# A nanobody against an MGMT family protein from Neisseriales

The starting design was a nanobody (VHH) that lay across a helical patch and neighboring loops of an MGMT family protein from Neisseriales. All structures and outcomes here were predicted by computation, and none was measured.

Target: MVSAATIKEAVYLVVAAIPSGHVMTYGDIAAMAGWPGRARMVGQLLGSLPEDTQLPWWRVVNAGRTISRRGLTGHDDLQRLILVEEGVTFETNHKIPLRYFYRPASVG

Starting nanobody: EVQLVESGGGLVQAGGSLRLSCVASGITIENRHLAWYRQPPGNERDWVATIIGEGTVYADSVKGRFTVSRDNAKNTLYLQMNSLEPEDTATYYCWDYLENIWGQGTLVTVSS

Here is the predicted structure of the unmutated complex.
């Protein structure tokens, strides 16, 4: 049985690898970390990060390609601002265009 | 050699106002990703406000009461705090994202 610490480490490594100006969905991160279908677990792990974290949590978005309000007051506005400053352009329907979605290289 | 130094904290009555300053050295604050955080006594550090370029965003608990701004000529970040409440009592820190540098903090105490 894989420990919670091992799962957490794998998720954090995938998130840390997302380049500036790019995003991944919770589901993509779960699959890349070795736990396909566990998008909710990724959300819970990221929601537990300290406020002063250097992990780029803002680069993680929902499957609808939008920012979700996950238990933090005002952090959706912060996420949007940071992504805009990294060069992400939101569509008028508030979706992030597919060109910003990161596909990690298979040989990393 | 990057330093951030906060000042302007103190004791204030509920409903009052304070302006905090964060003077930067070793970096130029223009367009930079900077933030204010606060740590209430006995609690974890909470995000307050962020400025990146000309964009500003605020935690919901402070929207409409607090304003973050910068003065590029003085290399100084400000936090204008109005309509202060006892729940705003905390040590306030400025933070630079790129260097991951914190100031030493300035204490704000809001009495009822």
């Amino acid at each position: 049985m894989v420990s919670a610490a091992t799962i957490k480490e794998a998720v954090y490594l995938v998130v840390a690898a997302i380049p500036s100006g790019h995003v991944m969905t919770y589901g993509d991160i779960a699959a890349m970390a070795g736990w396909p279908g566990r998008a909710r677990m990724v959300g819970q792990l990221l929601g537990s990060l300290p406020e002063d974290t250097q992990l780029p949590w803002w680069r993680v978005v929902n499957a609808g390609r939008t920012i979700s309000r996950r238990g933090l007051t005002g952090h959706d506005d912060l996420q949007r601002l940071i992504l805009v400053e990294e060069g992400v352009t939101f569509e008028t329907n508030h979706k992030i265009p597919l060109r910003y979605f990161y596909r990690p290289a298979s040989v990393g | 050699e990057v330093q951030l130094v906060e000042s302007g904290g103190g004791l204030v009555q509920a409903g009052g106002s304070l302006r905090l300053s964060c003077v930067a050295s070793g970096i130029t604050i223009e367009n930079r990703h900077l933030a204010w955080y606060r740590q209430p006594p006995g609690n974890e550090r909470d995000w307050v406000a962020t400025i990146i370029g000309e964009g500003t965003v605020y935690a919901d608990s402070v929207k409409g009461r607090f304003t973050v701004s910068r003065d590029n000529a003085k290399n100084t970040l400000y936090l204008q705090m109005n309509s202060l409440e006892p729940e705003d009592t905390a040590t306030y820190y400025c933070w630079d994202y790129l260097e991951n540098i914190w100031g030493q903090g300035t204490l704000v105490t809001v009495s009822s």

Residues are numbered sequentially along each chain, not by an antibody scheme. The binder's His33 in CDR1, framework Trp47, and Thr50, Ile52 and Val57 in CDR2 covered the target's helical patch around Leu78, Leu81 and Ile82. Framework Lys63 formed a salt bridge with target Asp77, and Tyr37 hydrogen-bonded to the backbone of target Glu51. CDR3 and framework Trp102 met the target loop bearing Asp52, Gln54 and Trp58.

Each variant carried mutations in the binder and was compared with the reference, the best design up to that point.

## 1. CDR2 and CDR3

Val57Tyr/Trp95Tyr/Asn100His was predicted to diminish binding sharply, leaving no reliable pose. Binder Val57 had nestled against target Asp77, Leu78 and Leu81, while Asn100 and, faintly, Trp95 met target Gln54. Tyrosine may have crowded the helix, but the three effects could not be separated.

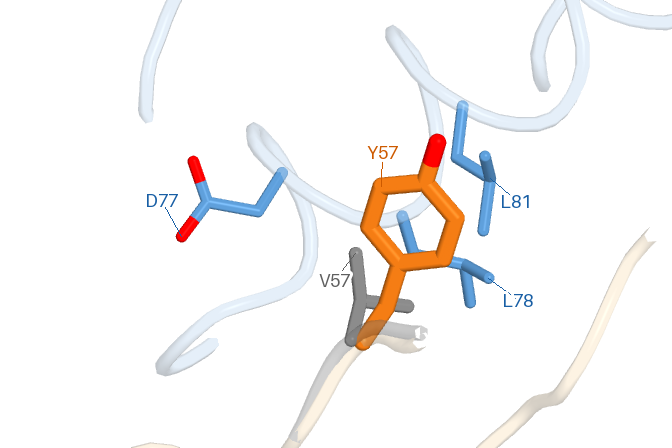
Val57Tyr overlaid on the reference pose, with the old side chain gray, the new one orange, and target Asp77, Leu78 and Leu81 blue. Throughout, dashed lines are the polar contacts of just the one model drawn; the text counts only contacts that most of the models share.

## 2. CDR1 and CDR2

With His33Trp/Ile52Leu/Ala59Val, the modelled interface improved greatly, and this variant became the reference. Binder His33 had rested on target Ile82; the larger tryptophan also reached target Trp58, plausibly burying more nonpolar surface. Leu52 kept isoleucine's contacts with target Leu81, Ile82 and Glu85, and Val59 pressed more closely on target Thr73.

Elsewhere, binder Trp95 and Tyr97 gained contact with target Asp52 and Gln54 respectively, although binder Asp46 approached the like-charged target Glu51. No single mutation could be credited.

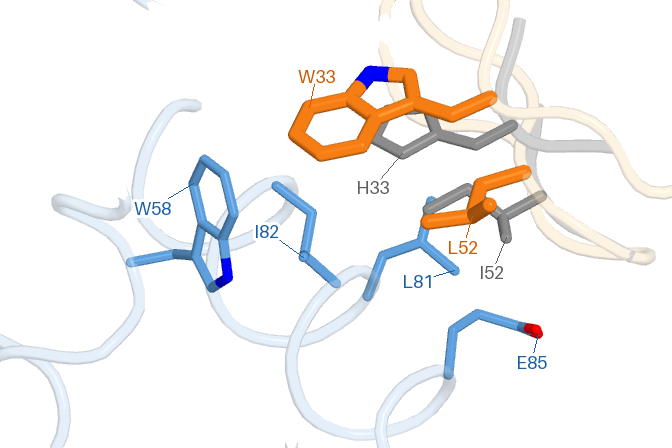
Ile52Leu and His33Trp beside target Trp58, Leu81, Ile82 and Glu85.

## 3. Position 52 in CDR2

Leu52Trp alone made the modelled interface deteriorate severely. The binder's leucine had fitted against target Leu81, Ile82 and Glu85, whereas tryptophan gave no dependable placement. The rigid indole was probably too large for this site.

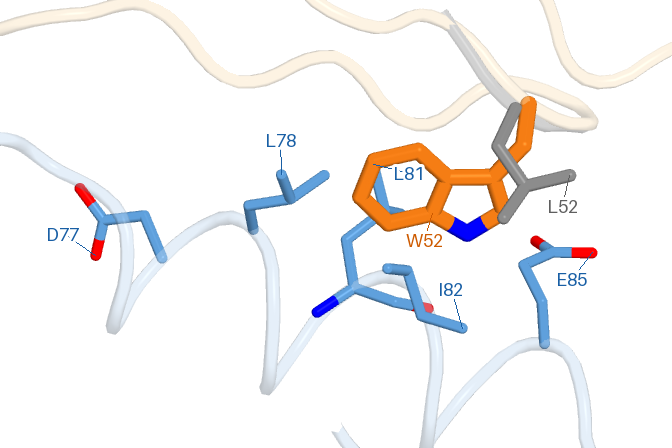
Leu52Trp overlaid on the reference pose near target Leu81, Ile82 and Glu85.

## 4. CDR1 and CDR2

A large loss of binding was predicted for Trp33Val/Gly55Tyr/Val57Ala, whose pose was uncertain. Two mutations shortened side chains that had covered the target, Trp33 at Trp58 and Ile82, and Val57 around Leu78. The third added a ring where glycine had grazed target Leu81. Lost packing or new crowding could each have contributed.

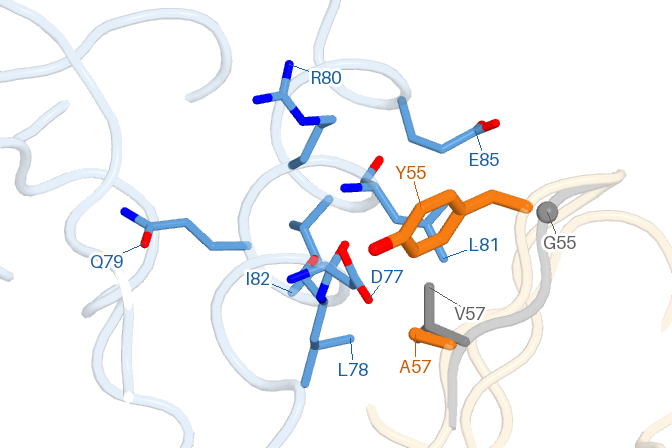
Val57Ala and Gly55Tyr overlaid on the reference pose near target Asp77, Leu78 and Leu81.

## 5. CDR2 and CDR3

Leu52Ile/Tyr58Trp/Trp95Ile was predicted to diminish binding greatly, and no trustworthy complex emerged. Isoleucine had been accommodated at binder position 52 in the starting design. That pointed, tentatively, to removing Trp95's ring from target Asp52 or enlarging binder Tyr58 beside target Thr73 and Gly74.

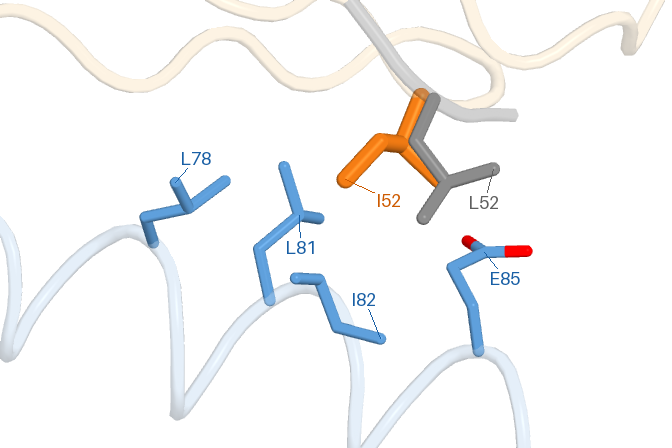
Leu52Ile overlaid on the reference pose near target Leu81, Ile82 and Glu85.

## 6. Position 97 in CDR3

Tyr97Gln was predicted to boost binding and was carried forward. Glutamine gave up tyrosine's packing against target Gln54 and Trp58 but preserved the backbone hydrogen bond to Gln54. Binder Trp102 also gained a hydrogen bond to target Asp52. A slimmer, flexible side chain may have let this polar loop settle closer to the binder.

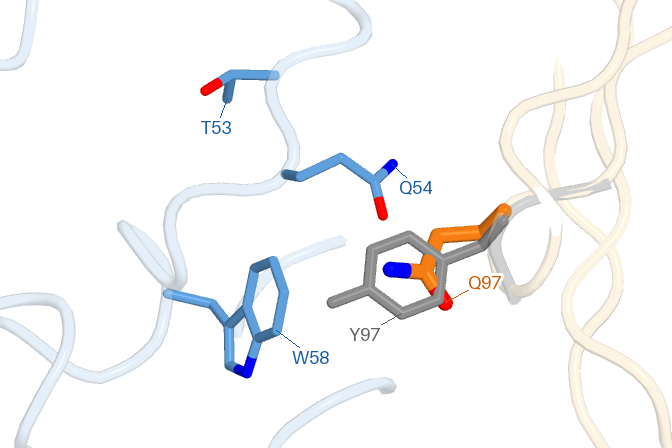
Tyr97Gln beside target Thr53, Gln54 and Trp58.

## 7. CDR2 and CDR3

The modelled interface deteriorated drastically with Leu52Tyr/Leu98Tyr/Asn100Tyr, and the binder's position became unclear. One ring replaced the leucine on the target helix, recalling Leu52Trp. The others replaced Asn100, which lay against target Gln54, and Leu98, which only brushed it. Crowding was plausible at either site.

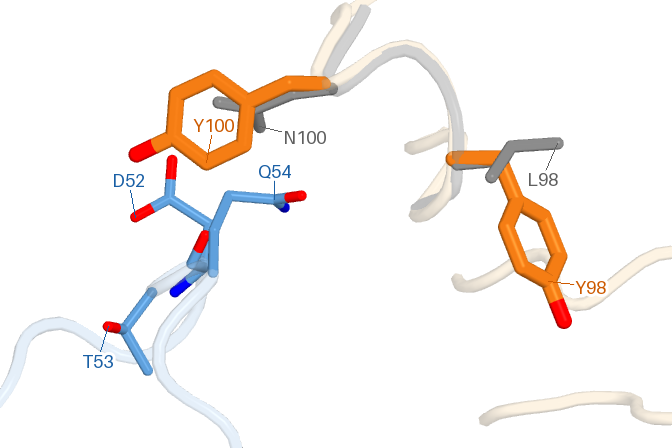
Asn100Tyr and Leu98Tyr overlaid on the reference pose near target Asp52, Thr53 and Gln54.

## 8. Three positions in CDR2

For Leu52Ile/Gly55Leu/Tyr58Gln, predicted binding fell steeply, with no settled pose. Binder Gly55 and Tyr58 had only skimmed the target, at Leu81 and at Thr73 and Gly74 respectively, so lost contacts explained little. Glycine permits backbone angles that leucine disfavors, and its replacement may have strained the CDR2 turn.

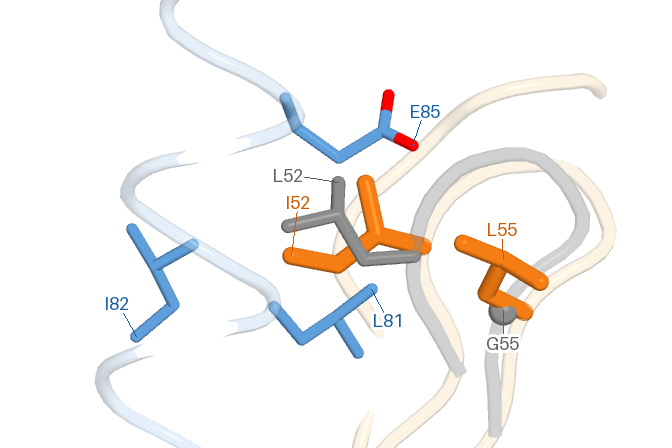
Leu52Ile and Gly55Leu overlaid on the reference pose near target Leu81, Ile82 and Glu85.

## 9. CDR2 and CDR3

Val57Ala/Val59Ala/Leu98Arg improved the modelled interface and became the reference. Binder Ala57 still met target Asp77 and Leu78 but no longer Leu81, and the restored Ala59 drew back from target Thr73. Arg98, like leucine, hardly reached target Gln54, while binder Gln97 gained a further hydrogen bond to it.

Smaller CDR2 side chains may have eased the fit, though no mutation was isolated. Val57Ala alone now seemed an unlikely cause of variant 4's loss.

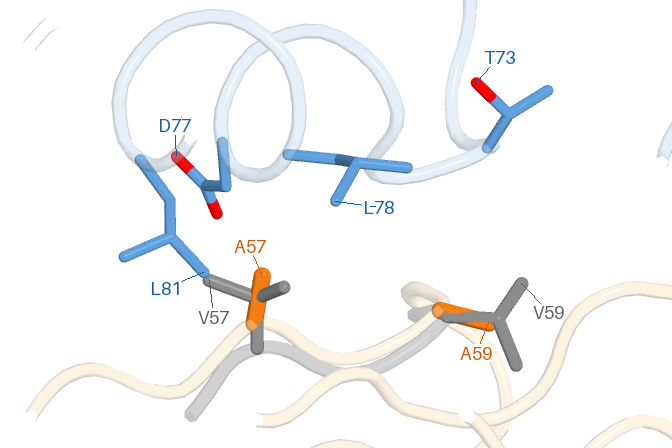
Val57Ala and Val59Ala beside target Thr73, Asp77, Leu78 and Leu81.

## 10. CDR1 and CDR3

Asn31Gly/Trp33Phe/Gln97His was predicted to diminish binding markedly, and the pose shifted. Binder Phe33 retained target Ile82 but lost Trp58, and His97 kept only the backbone hydrogen bond to target Gln54. Binder Asp60 also left target Leu72. Position 31 made no lasting contact before or after, which suggested that the other mutations mattered more.

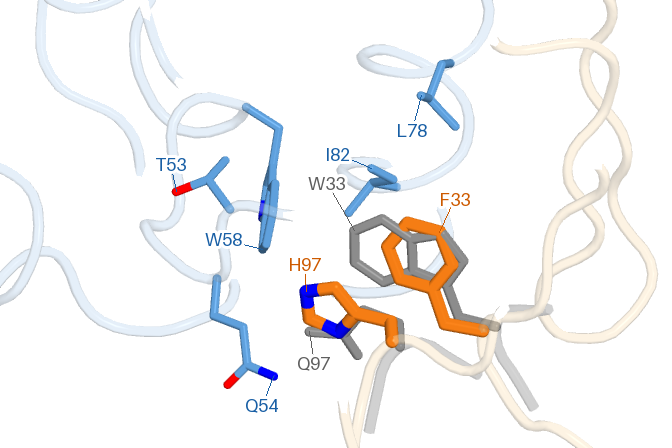
Gln97His and Trp33Phe beside target Gln54, Trp58 and Ile82.

## 11. Position 55 in CDR2

Gly55Pro caused the modelled interface to deteriorate. Proline added packing against target Leu81 and Glu85, but binder Ala57 lost target Asp77, and Trp102 lost its hydrogen bond to target Asp52. The constrained backbone may have nudged the whole binder, costing more than the local contact returned.

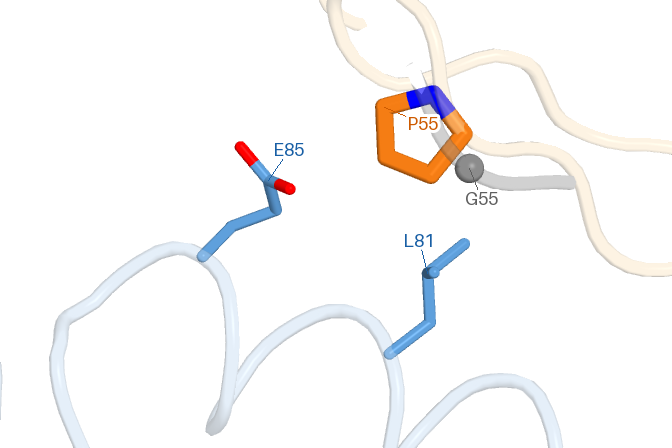
Gly55Pro beside target Leu81 and Glu85.

## 12. Position 58 in CDR2

Tyr58Thr left predicted binding essentially unchanged, so tyrosine stayed. The binder's ring had only glanced off target Thr73 and Gly74, and threonine kept a faint contact with Gly74. This peripheral position apparently did not need an aromatic side chain.

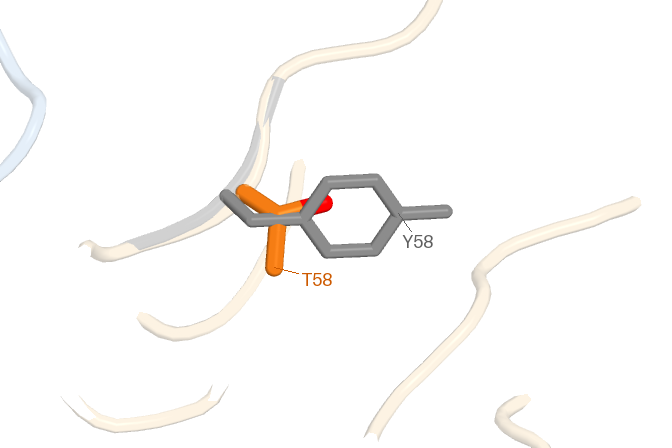
Tyr58Thr, with no target residue close enough to be drawn.

## 13. Position 52 in CDR2

With Leu52Val, the modelled interface held about level, and the reference was retained. Valine kept target Leu81 and Glu85 but fell short of Ile82. The site seemed to tolerate a smaller aliphatic group far better than the bulk of tryptophan.

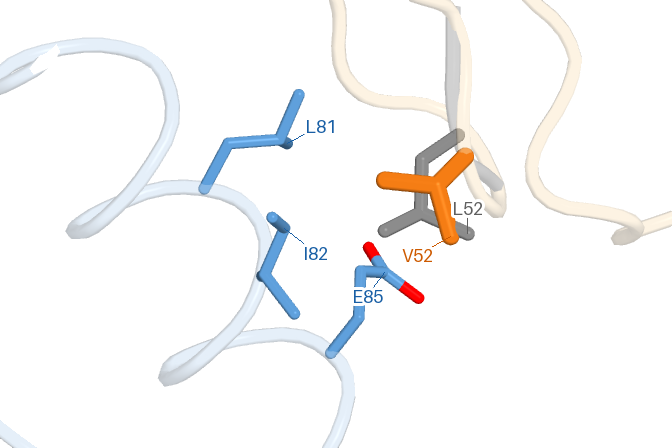
Leu52Val beside target Leu81, Ile82 and Glu85.

## 14. CDR2 and CDR3

Gly55Tyr/Trp95Lys/Asn100His brought a large predicted loss of binding and no credible pose. Lysine might have paired with target Asp52, but it removed the binder ring that lay there. Changing the glycine near target Leu81 and the asparagine against target Gln54 obscured the cause.

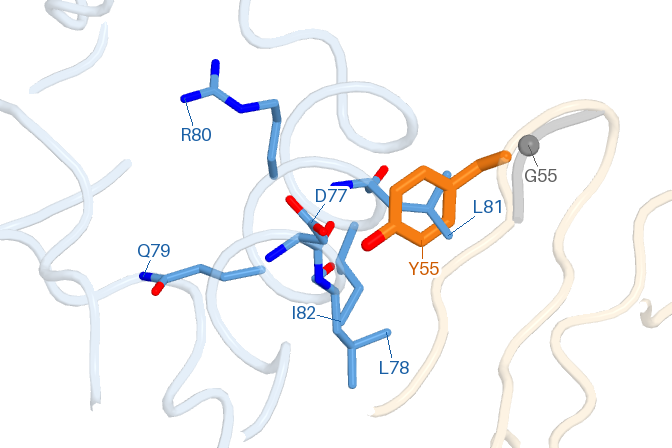
Gly55Tyr overlaid on the reference pose near target Asp77, Leu78 and Leu81.

## 15. All three CDRs

The modelled interface deteriorated badly with Trp33Phe/Tyr58Phe/Gln97Pro, which could not be placed reliably. Binder Phe33 had already missed target Trp58 in variant 10. Proline, lacking both a backbone NH and a polar side chain, probably disrupted hydrogen bonding to target Gln54. Losing the peripheral Tyr58 hydroxyl seemed less consequential.

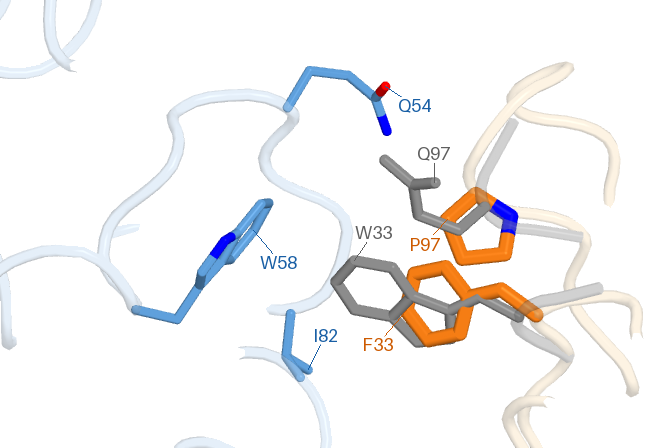
Trp33Phe and Gln97Pro overlaid on the reference pose near target Gln54, Trp58 and Ile82.

## 16. Position 50 in CDR2

Thr50Trp by itself was predicted to diminish binding severely, leaving the pose unresolved. The binder's threonine had sat against target Leu78, which Trp47 and Ala57 also contacted. There was probably no room for an indole among them.

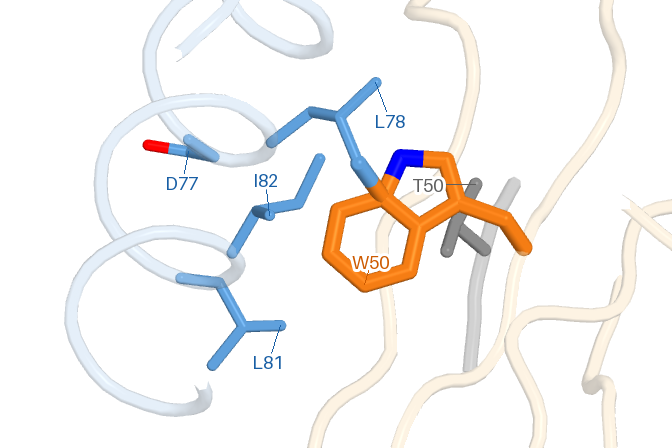
Thr50Trp overlaid on the reference pose near target Leu78, Leu81 and Ile82.

## 17. CDR1 and CDR3

Predicted binding dropped heavily with Trp33Val/Arg98Tyr/Asn100Phe, and no convincing arrangement remained. Valine was presumably too short to span target Trp58 and Ile82 as tryptophan had. The new rings replaced polar binder residues near target Gln54 and may have added to the loss.

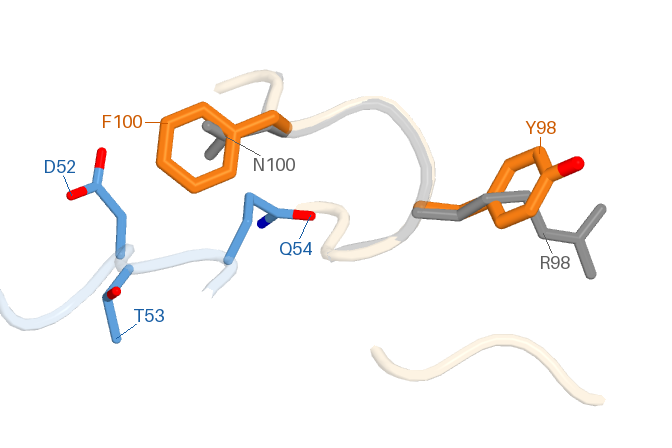
Asn100Phe and Arg98Tyr overlaid on the reference pose near target Asp52, Thr53 and Gln54.

## 18. Three positions in CDR2

Thr50Val/Tyr58His/Ala59Phe made the modelled interface deteriorate greatly, with no secure pose. Valine preserved threonine's size beside target Leu78 but removed its hydroxyl, and histidine replaced a marginal contact. Phenylalanine may have been too bulky beside target Thr73, where alanine and valine had fitted, though this was not tested alone.

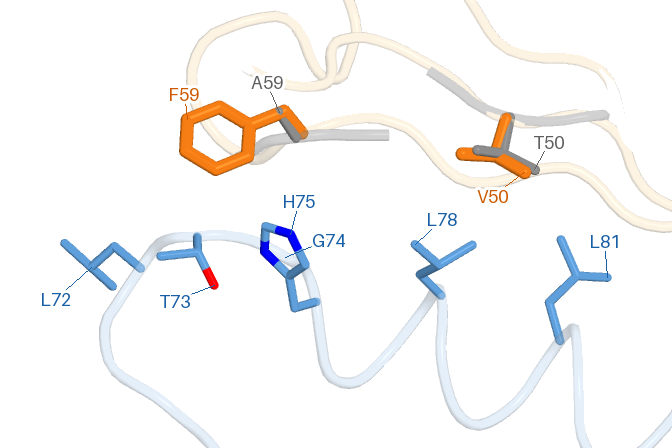
Thr50Val and Ala59Phe overlaid on the reference pose near target Thr73, Gly74 and Leu78.

## The final design and the target's preferences

The best design was variant 9, carrying His33Trp/Ile52Leu/Val57Ala/Tyr97Gln/Leu98Arg relative to the start. Its interface was modelled with confidence, and its predicted binding was far stronger than the starting design's.

Final nanobody: EVQLVESGGGLVQAGGSLRLSCVASGITIENRWLAWYRQPPGNERDWVATILGEGTAYADSVKGRFTVSRDNAKNTLYLQMNSLEPEDTATYYCWDQRENIWGQGTLVTVSS

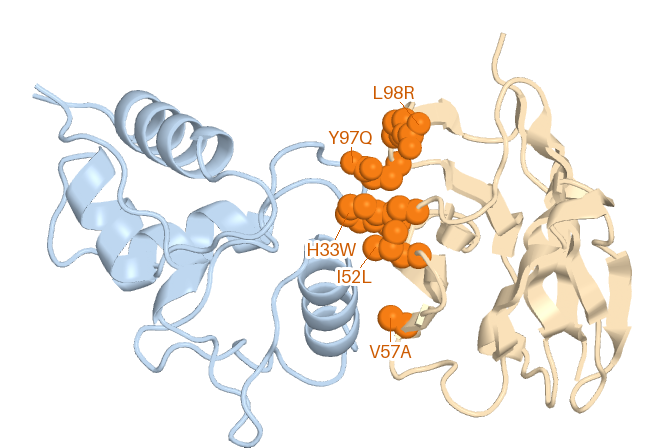
The final complex, with the target pale blue, the binder pale orange and side chains that differ from the start as orange spheres.

On the target's helical patch, the predictions favored compact binder side chains: threonine at 50, leucine or valine at 52 and alanine at 57, with tryptophan at 33 spanning target Ile82 and Trp58. The target's polar loop suited binder Gln97, hydrogen-bonded to Gln54, alongside Asn100 and the tryptophans at 95 and 102 against Asp52.

The framework, left unmutated, supplied the rest. Binder Tyr37 held target Glu51, Trp47 covered target Gly74, His75 and Leu78, and Asp60 and Lys63 formed salt bridges with target Arg69 and Asp77 respectively.

The predictions argued most directly against tryptophan at binder positions 50 and 52 and proline at 55. Replacing Trp33, Trp95 or Asn100, or giving Gly55 a bulky side chain, also fared poorly, though only in combinations. Overall, they favored a close fit over the helix and preserved hydrogen bonds at the loop, even at the cost of some packing.